# Fitting a minibinder to a hemerythrin-like helical surface

A phenylalanine sits on a helix right beside a glycine, one of the bulkiest residues next to the smallest. The pair belongs to our target, a hemerythrin-like domain-containing protein from Candidatus Moranbacteria, and the design facing it is a minibinder of 79 residues.

Target sequence: MNREIIIELKDEHRRIITLLNEVDMNGSQEKVKELILALQGIVVQHLHKEDTLIYPELLHSKNESIIMLGNGFLHSMTEYSVIFVDVTRRILESTNQFDSLLKEDYKKIKDKIKDRIFIEEKALFPVYEGLGEKQL

Starting binder: IRELIKEFIRIFEENPGKINTDFFFDFIKRLIEEAEESPDPDEESEQKIPKIILALFLVFFSDDPDDREEALEILRELL

Every structure here is a model, and every gain or loss is estimated by computation rather than measured.

The pair is the target's Gly72 and Phe73. Binder helix 3 lies along the stretch from Glu64 to Phe73, while binder helix 2 spans from the pair to a second target patch around Phe118, Ile119 and Lys122. Each mutant is made from the best design so far and compared with it.

## The nonpolar face of helix 3

The first mutant combines F57I, S62T and D67R, and it ranks far lower than the start. The binder's Phe57 originally rests against target Met68, Leu69 and Phe73, with Ser62, in a loop, also touching Met68. On helix 4, arginine could relieve the repulsion between binder Asp67 and target Glu64, yet the mutant has no reliable bound structure. Losing the aromatic ring is a plausible cause, though the three mutations cannot be separated.

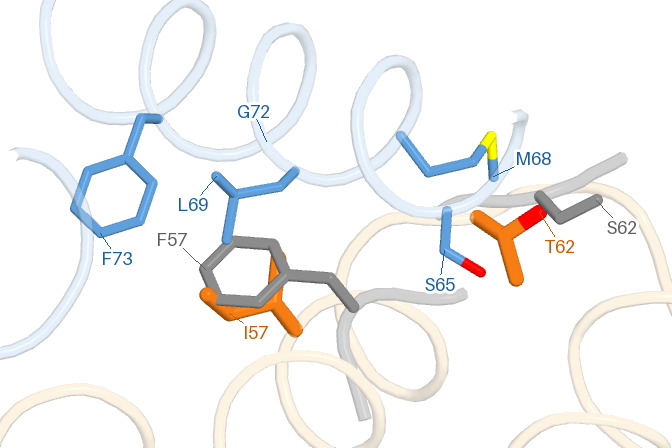
F57I and S62T near target Met68, Leu69 and Phe73, with old side chains in gray, new ones in orange and target residues in blue. Dashes in these pictures mark polar contacts in a single prediction; the text follows the consensus of the predictions, so the two can differ.

Pairing I32V with L54I brings a large predicted loss. Ile32, on binder helix 2, normally meets target Phe118 and Lys122, and Leu54, on helix 3, covers target Ser65, Ile66 and Leu69. Both mutations keep a nonpolar side chain, but the binder can no longer be placed with confidence. Shape may matter here, since valine is shorter than isoleucine, and isoleucine branches closer to the backbone than leucine.

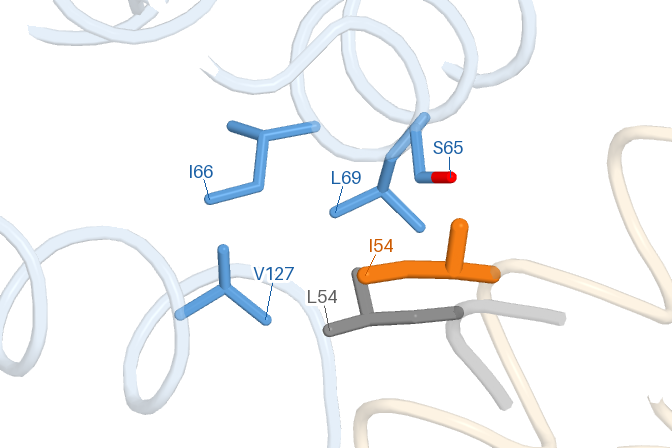
L54I beside target Ser65, Ile66, Leu69 and Val127.

With L54Q and L58N, predicted binding is sharply reduced. The binder's Leu58 sits a turn beyond Leu54, against target Glu64 and Ser65. Turning both leucines into amides leaves no dependable model of the complex, perhaps because polar groups are costly to bury without well-placed hydrogen bond partners.

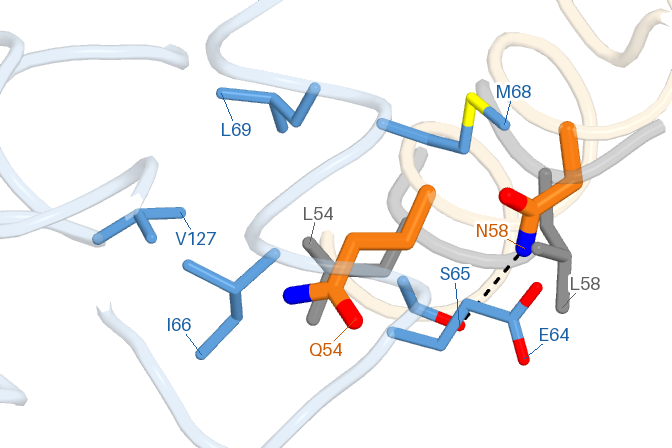
L54Q and L58N along target Glu64, Ser65, Ile66, Met68 and Leu69.

## Around the target's Gly72 and Phe73

F57L together with F61M is expected to reduce affinity greatly. In the starting binder, Phe57 and Phe61 share target Met68, and Phe61 also lies over target Gly72. A glycine leaves the helix backbone exposed, which suits a flat ring. Leucine and methionine may cover that surface poorly, although the mutant's placement is too uncertain to check.

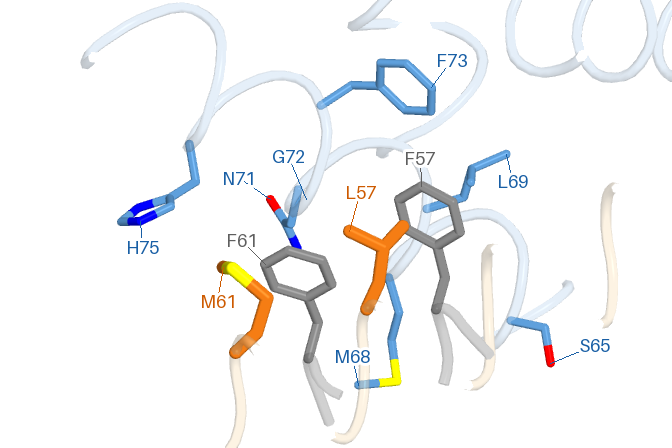
F57L and F61M facing target Met68, Leu69, Gly72 and Phe73.

The mutant carrying F25Y and F61Y ranks far lower. Phe25, on binder helix 2, nestles among target Gly72, Phe73, Ser76 and Ile119. Each mutation adds only a hydroxyl, yet no convincing complex emerges, suggesting that at least one of these rings has little tolerance for a polar tip.

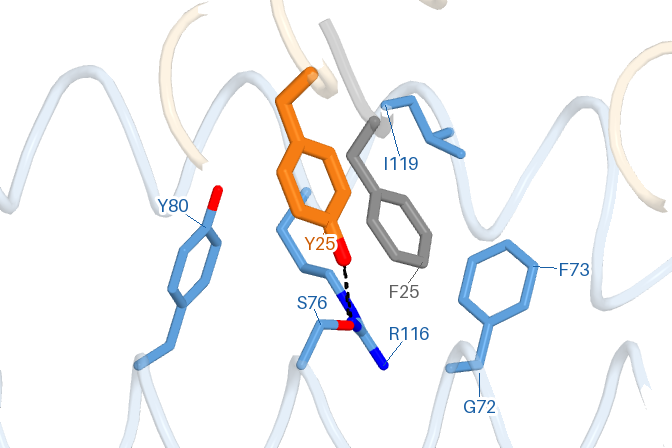
F25Y among target Gly72, Phe73, Ser76 and Ile119.

E36R and F57R produce a large predicted loss. Glu36, on binder helix 2, forms a salt bridge with target Lys122, and arginine would turn that attraction into repulsion. The other arginine would put a charge where Phe57 meets nonpolar target side chains. Either could explain why the binder finds no clear position.

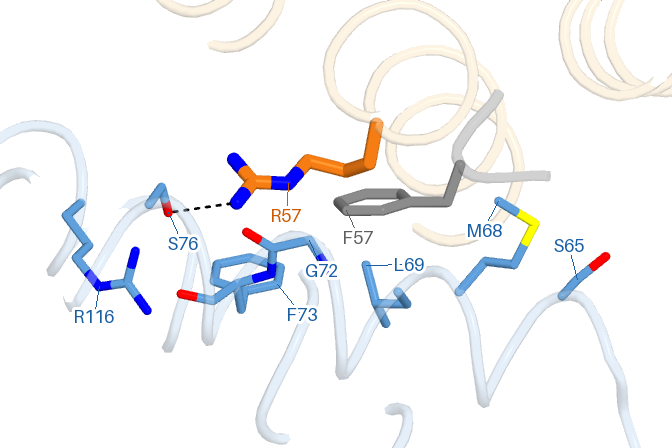
F57R near target Met68, Leu69, Gly72 and Phe73.

For T21H with K29W, predicted binding is much reduced. Both positions lie on binder helix 2, where Thr21 touches target His75, Ser76 and Glu79. Lys29 lays its carbon chain along target Phe118 and Ile119 and pairs its charge with Asp115. Tryptophan cannot make that salt bridge and may be too bulky, but there is no trustworthy structure from which to read the new contacts.

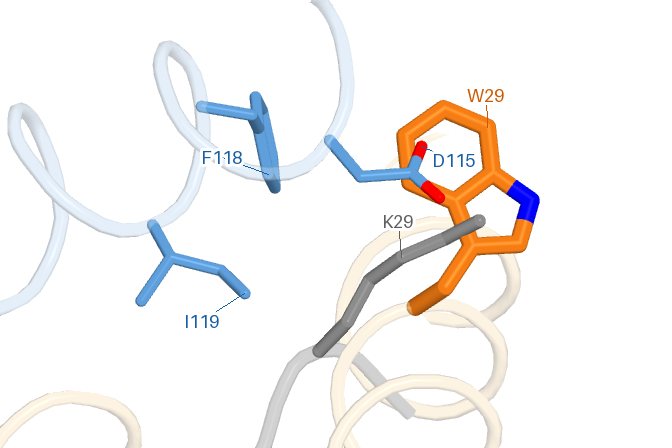
K29W beside target Asp115, Phe118 and Ile119.

The combination of F25L, L54M and L58H ranks far below the start, which remains the best design so far. The binder gives up the ring that reaches target Phe73 and Ile119, while the leucines near target Ser65 become a flexible methionine and a polar histidine. The bound arrangement is uncertain, possibly because both contacting helices are disturbed at once.

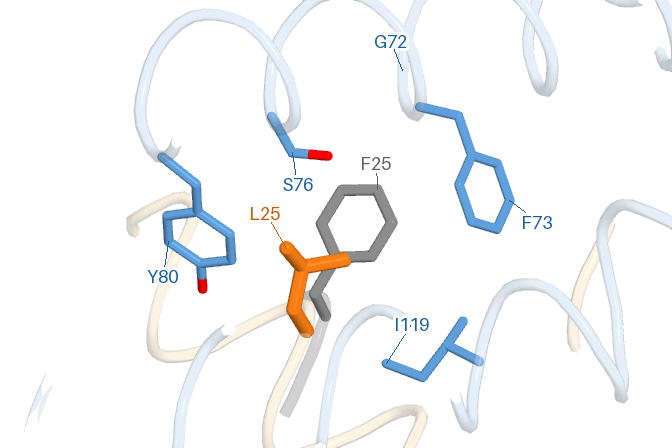
F25L among target Gly72, Phe73, Ser76 and Ile119.

## The flanks at target Ser65 and Lys122

E36N with L58I is expected to reduce affinity. The binder's Asn36 only grazes target Phe118 and Lys122, and the salt bridge is gone. Ile58 keeps target Ser65 and exchanges Glu64 for Met68, while binder Ser62 loses its own contact with Met68. The missing charge pair is a reasonable suspect, though the isoleucine may contribute.

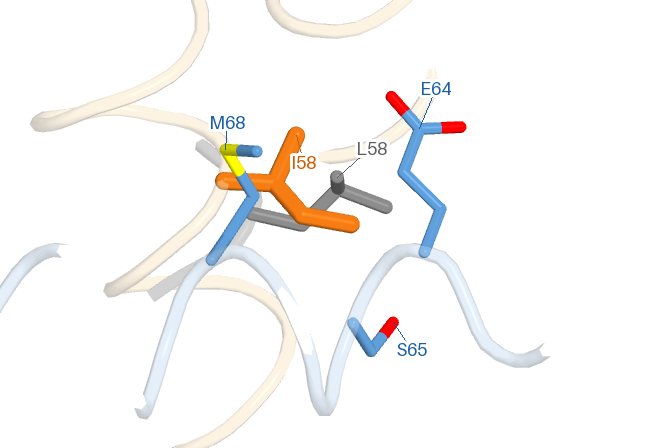
L58I beside target Glu64, Ser65 and Met68.

Combining E36K and F57Y gives a steep predicted loss. Lysine sets a positive charge opposite target Lys122, and tyrosine brings a hydroxyl to the nonpolar patch of target Met68, Leu69 and Phe73. The complex cannot be modelled with confidence, and with the charge reversal present we cannot tell whether tyrosine alone would be tolerated.

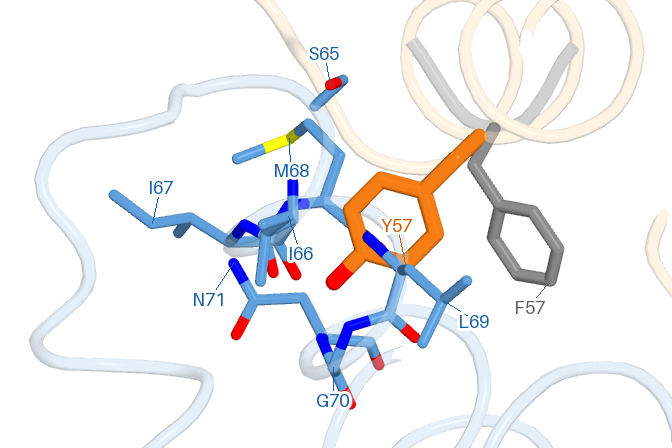
F57Y, with the mutant overlaid on the earlier design's pose, near target Ser65, Met68 and Leu69.

With I1M and L58V, predicted binding is improved. Binder position 1 lies in a loop and makes no lasting contact with the target before or after. Val58 keeps target Ser65 and trades Glu64 for Met68, a more natural partner for a nonpolar side chain, although binder Phe61 slips off Met68. Isoleucine reaches the same partners in the lower-ranking E36N mutant, so the difference could lie in valine's smaller size, the intact salt bridge or Met1. Both mutations are carried forward.

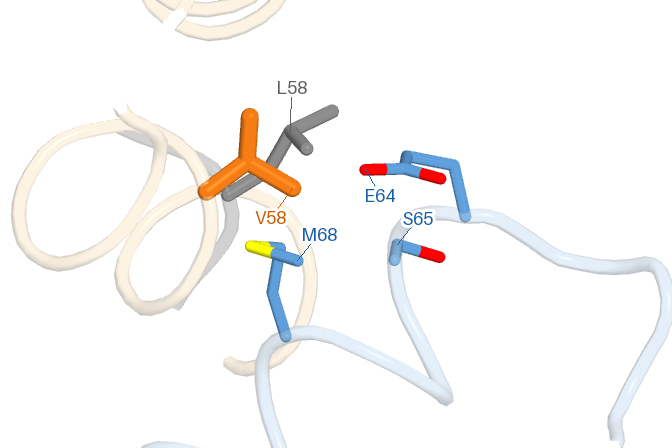
L58V beside target Glu64, Ser65 and Met68.

## From target His75 across to Ile119

T21D, F25W and I32L together are expected to enhance affinity. The binder's Trp25 meets the same target residues as phenylalanine (Gly72, Phe73, Ser76 and Ile119) with a broader ring system. Leu32 keeps target Phe118 and Lys122 and adds Ile119, which binder Ile28 now touches too.

There are apparent costs. Asp21 gives up threonine's contact with target Ser76 and sits near the like charge of Glu79, although binder Asp22 moves away from that glutamate. Binder Ile53 leaves target Ala123, and Glu36 holds target Lys122 by its salt bridge alone. Fuller packing around Ile119 may outweigh all this, and the three mutations join the best design so far.

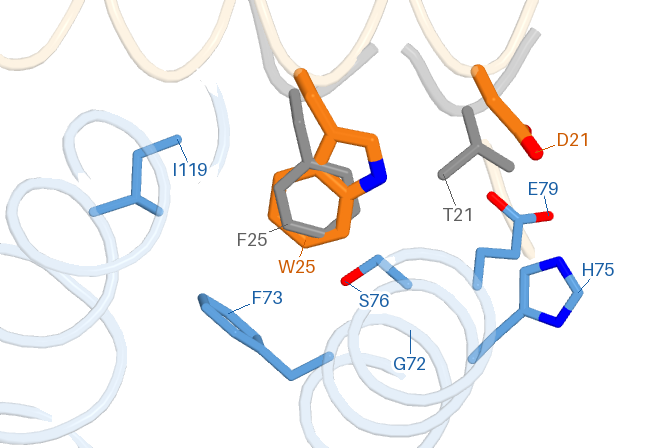
F25W and T21D facing target Gly72, Phe73, His75, Ser76, Glu79 and Ile119.

Adding E36M and F57L makes the design rank far lower. Methionine cannot form the salt bridge to target Lys122, and leucine removes the ring lying against target Leu69 and Phe73. No reliable complex results, which suggests that the revised helix 2 cannot make up for these two changes together.

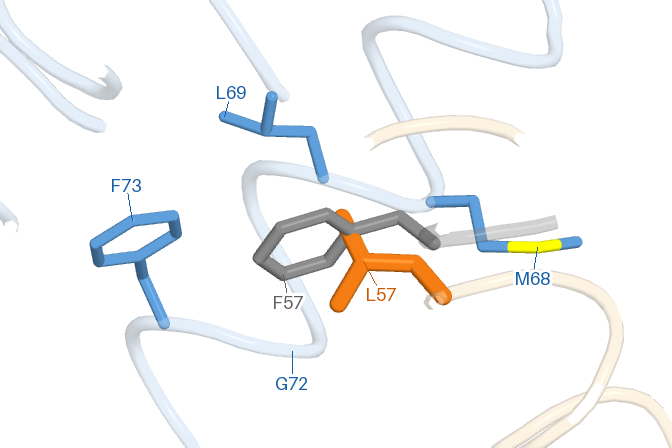
F57L near target Met68, Leu69, Gly72 and Phe73.

The mutant with I28L, E36D and L54Y shows a predicted loss. On the binder, Leu28 still touches target Ile119, and Asp36 both pairs with and leans against target Lys122. Tyr54 retains target Ser65, Ile66 and Leu69 and extends to Val127. These contacts do not explain the result, a reminder that touching more of the target need not improve a design.

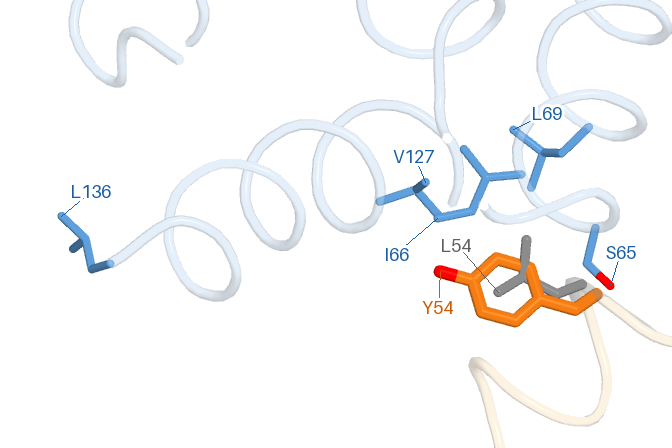
L54Y among target Ser65, Ile66, Leu69, Val127 and Leu136.

When D21R is paired with the reversion W25F, predicted binding is reduced. The binder's Arg21 looks well suited, replacing the repulsion from target Glu79 with a salt bridge and hydrogen bonding to His75. Phe25, however, keeps only target Phe73 and Ser76, losing Gly72 and Ile119. Elsewhere, binder Asp22 again approaches target Glu79, and binder Phe57 regains target Met68. A likely reading is that tryptophan's packing is worth more than the new polar contacts, though neither mutation is tested alone.

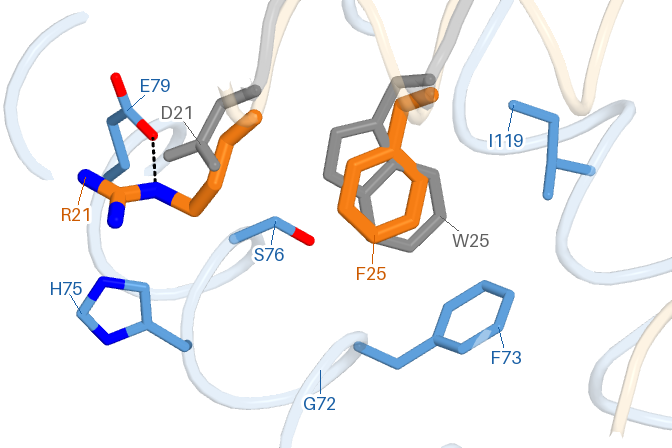
W25F and D21R facing target Gly72, Phe73, His75, Ser76, Glu79 and Ile119.

I28M and F60K bring a predicted gain. Met28, on binder helix 2, rests on target Ile119 as isoleucine does, and position 60, on helix 3, has no persistent target contact as either residue. Shifts appear elsewhere: binder Asp21 hydrogen bonds to target His75, and binder Ile53 and Phe57 recover target Ala123 and Met68, respectively, while binder Lys29 leaves target Phe118. Flexible methionine may let the helices settle differently, or lysine may suit a position outside the interface. Both mutations are kept.

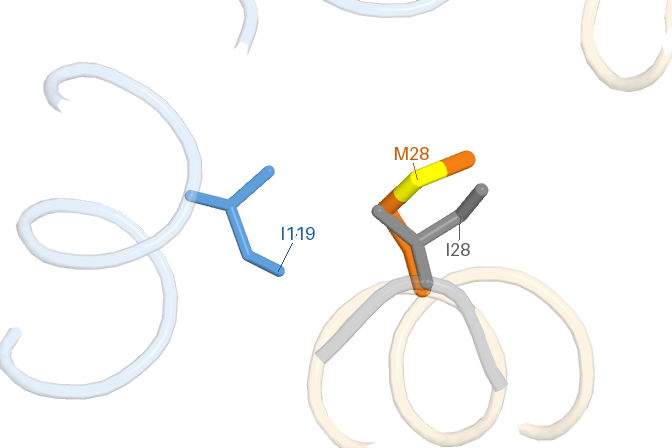
I28M beside target Ile119.

## The whole interface

The best design overall carries I1M, T21D, F25W, I28M, I32L, L58V and F60K. It ranks far higher than the start, and its interface is predicted with confidence.

Final binder: MRELIKEFIRIFEENPGKINDDFFWDFMKRLLEEAEESPDPDEESEQKIPKIILALFVVKFSDDPDDREEALEILRELL

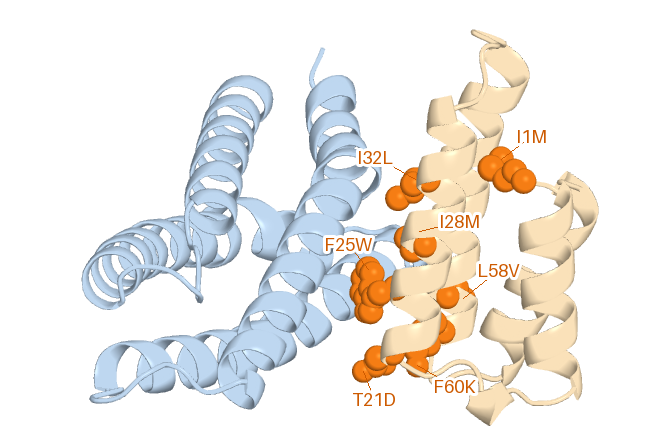
The final complex, with the target in pale blue, the binder in pale orange and side chains that differ from the start as orange spheres.

Because every mutant changes several positions, the preferences of this target are inferred from combinations. At the center, the predictions favor aromatic rings around target Gly72 and Phe73: tryptophan at binder position 25 and phenylalanines at 57 and 61. Beside them, they favor nonpolar side chains of particular shapes, with binder Met28 and Leu32 on target Ile119, Leu54 on target Ile66 and Leu69, and a compact Val58 by target Ser65 and Met68.

At the rim, the favored designs keep binder Lys29 paired with target Asp115 and binder Glu36 with target Lys122. Binder position 21 can carry an aspartate that hydrogen bonds to target His75, despite the nearby negative charge.

The predictions argue against replacing binder Phe57, Phe61, Leu54 or Glu36, since every mutant that does so ranks lower, even when the substitution looks conservative. They also discourage putting polar side chains on the contact face of helix 3, or giving up the central tryptophan in exchange for a salt bridge at the edge.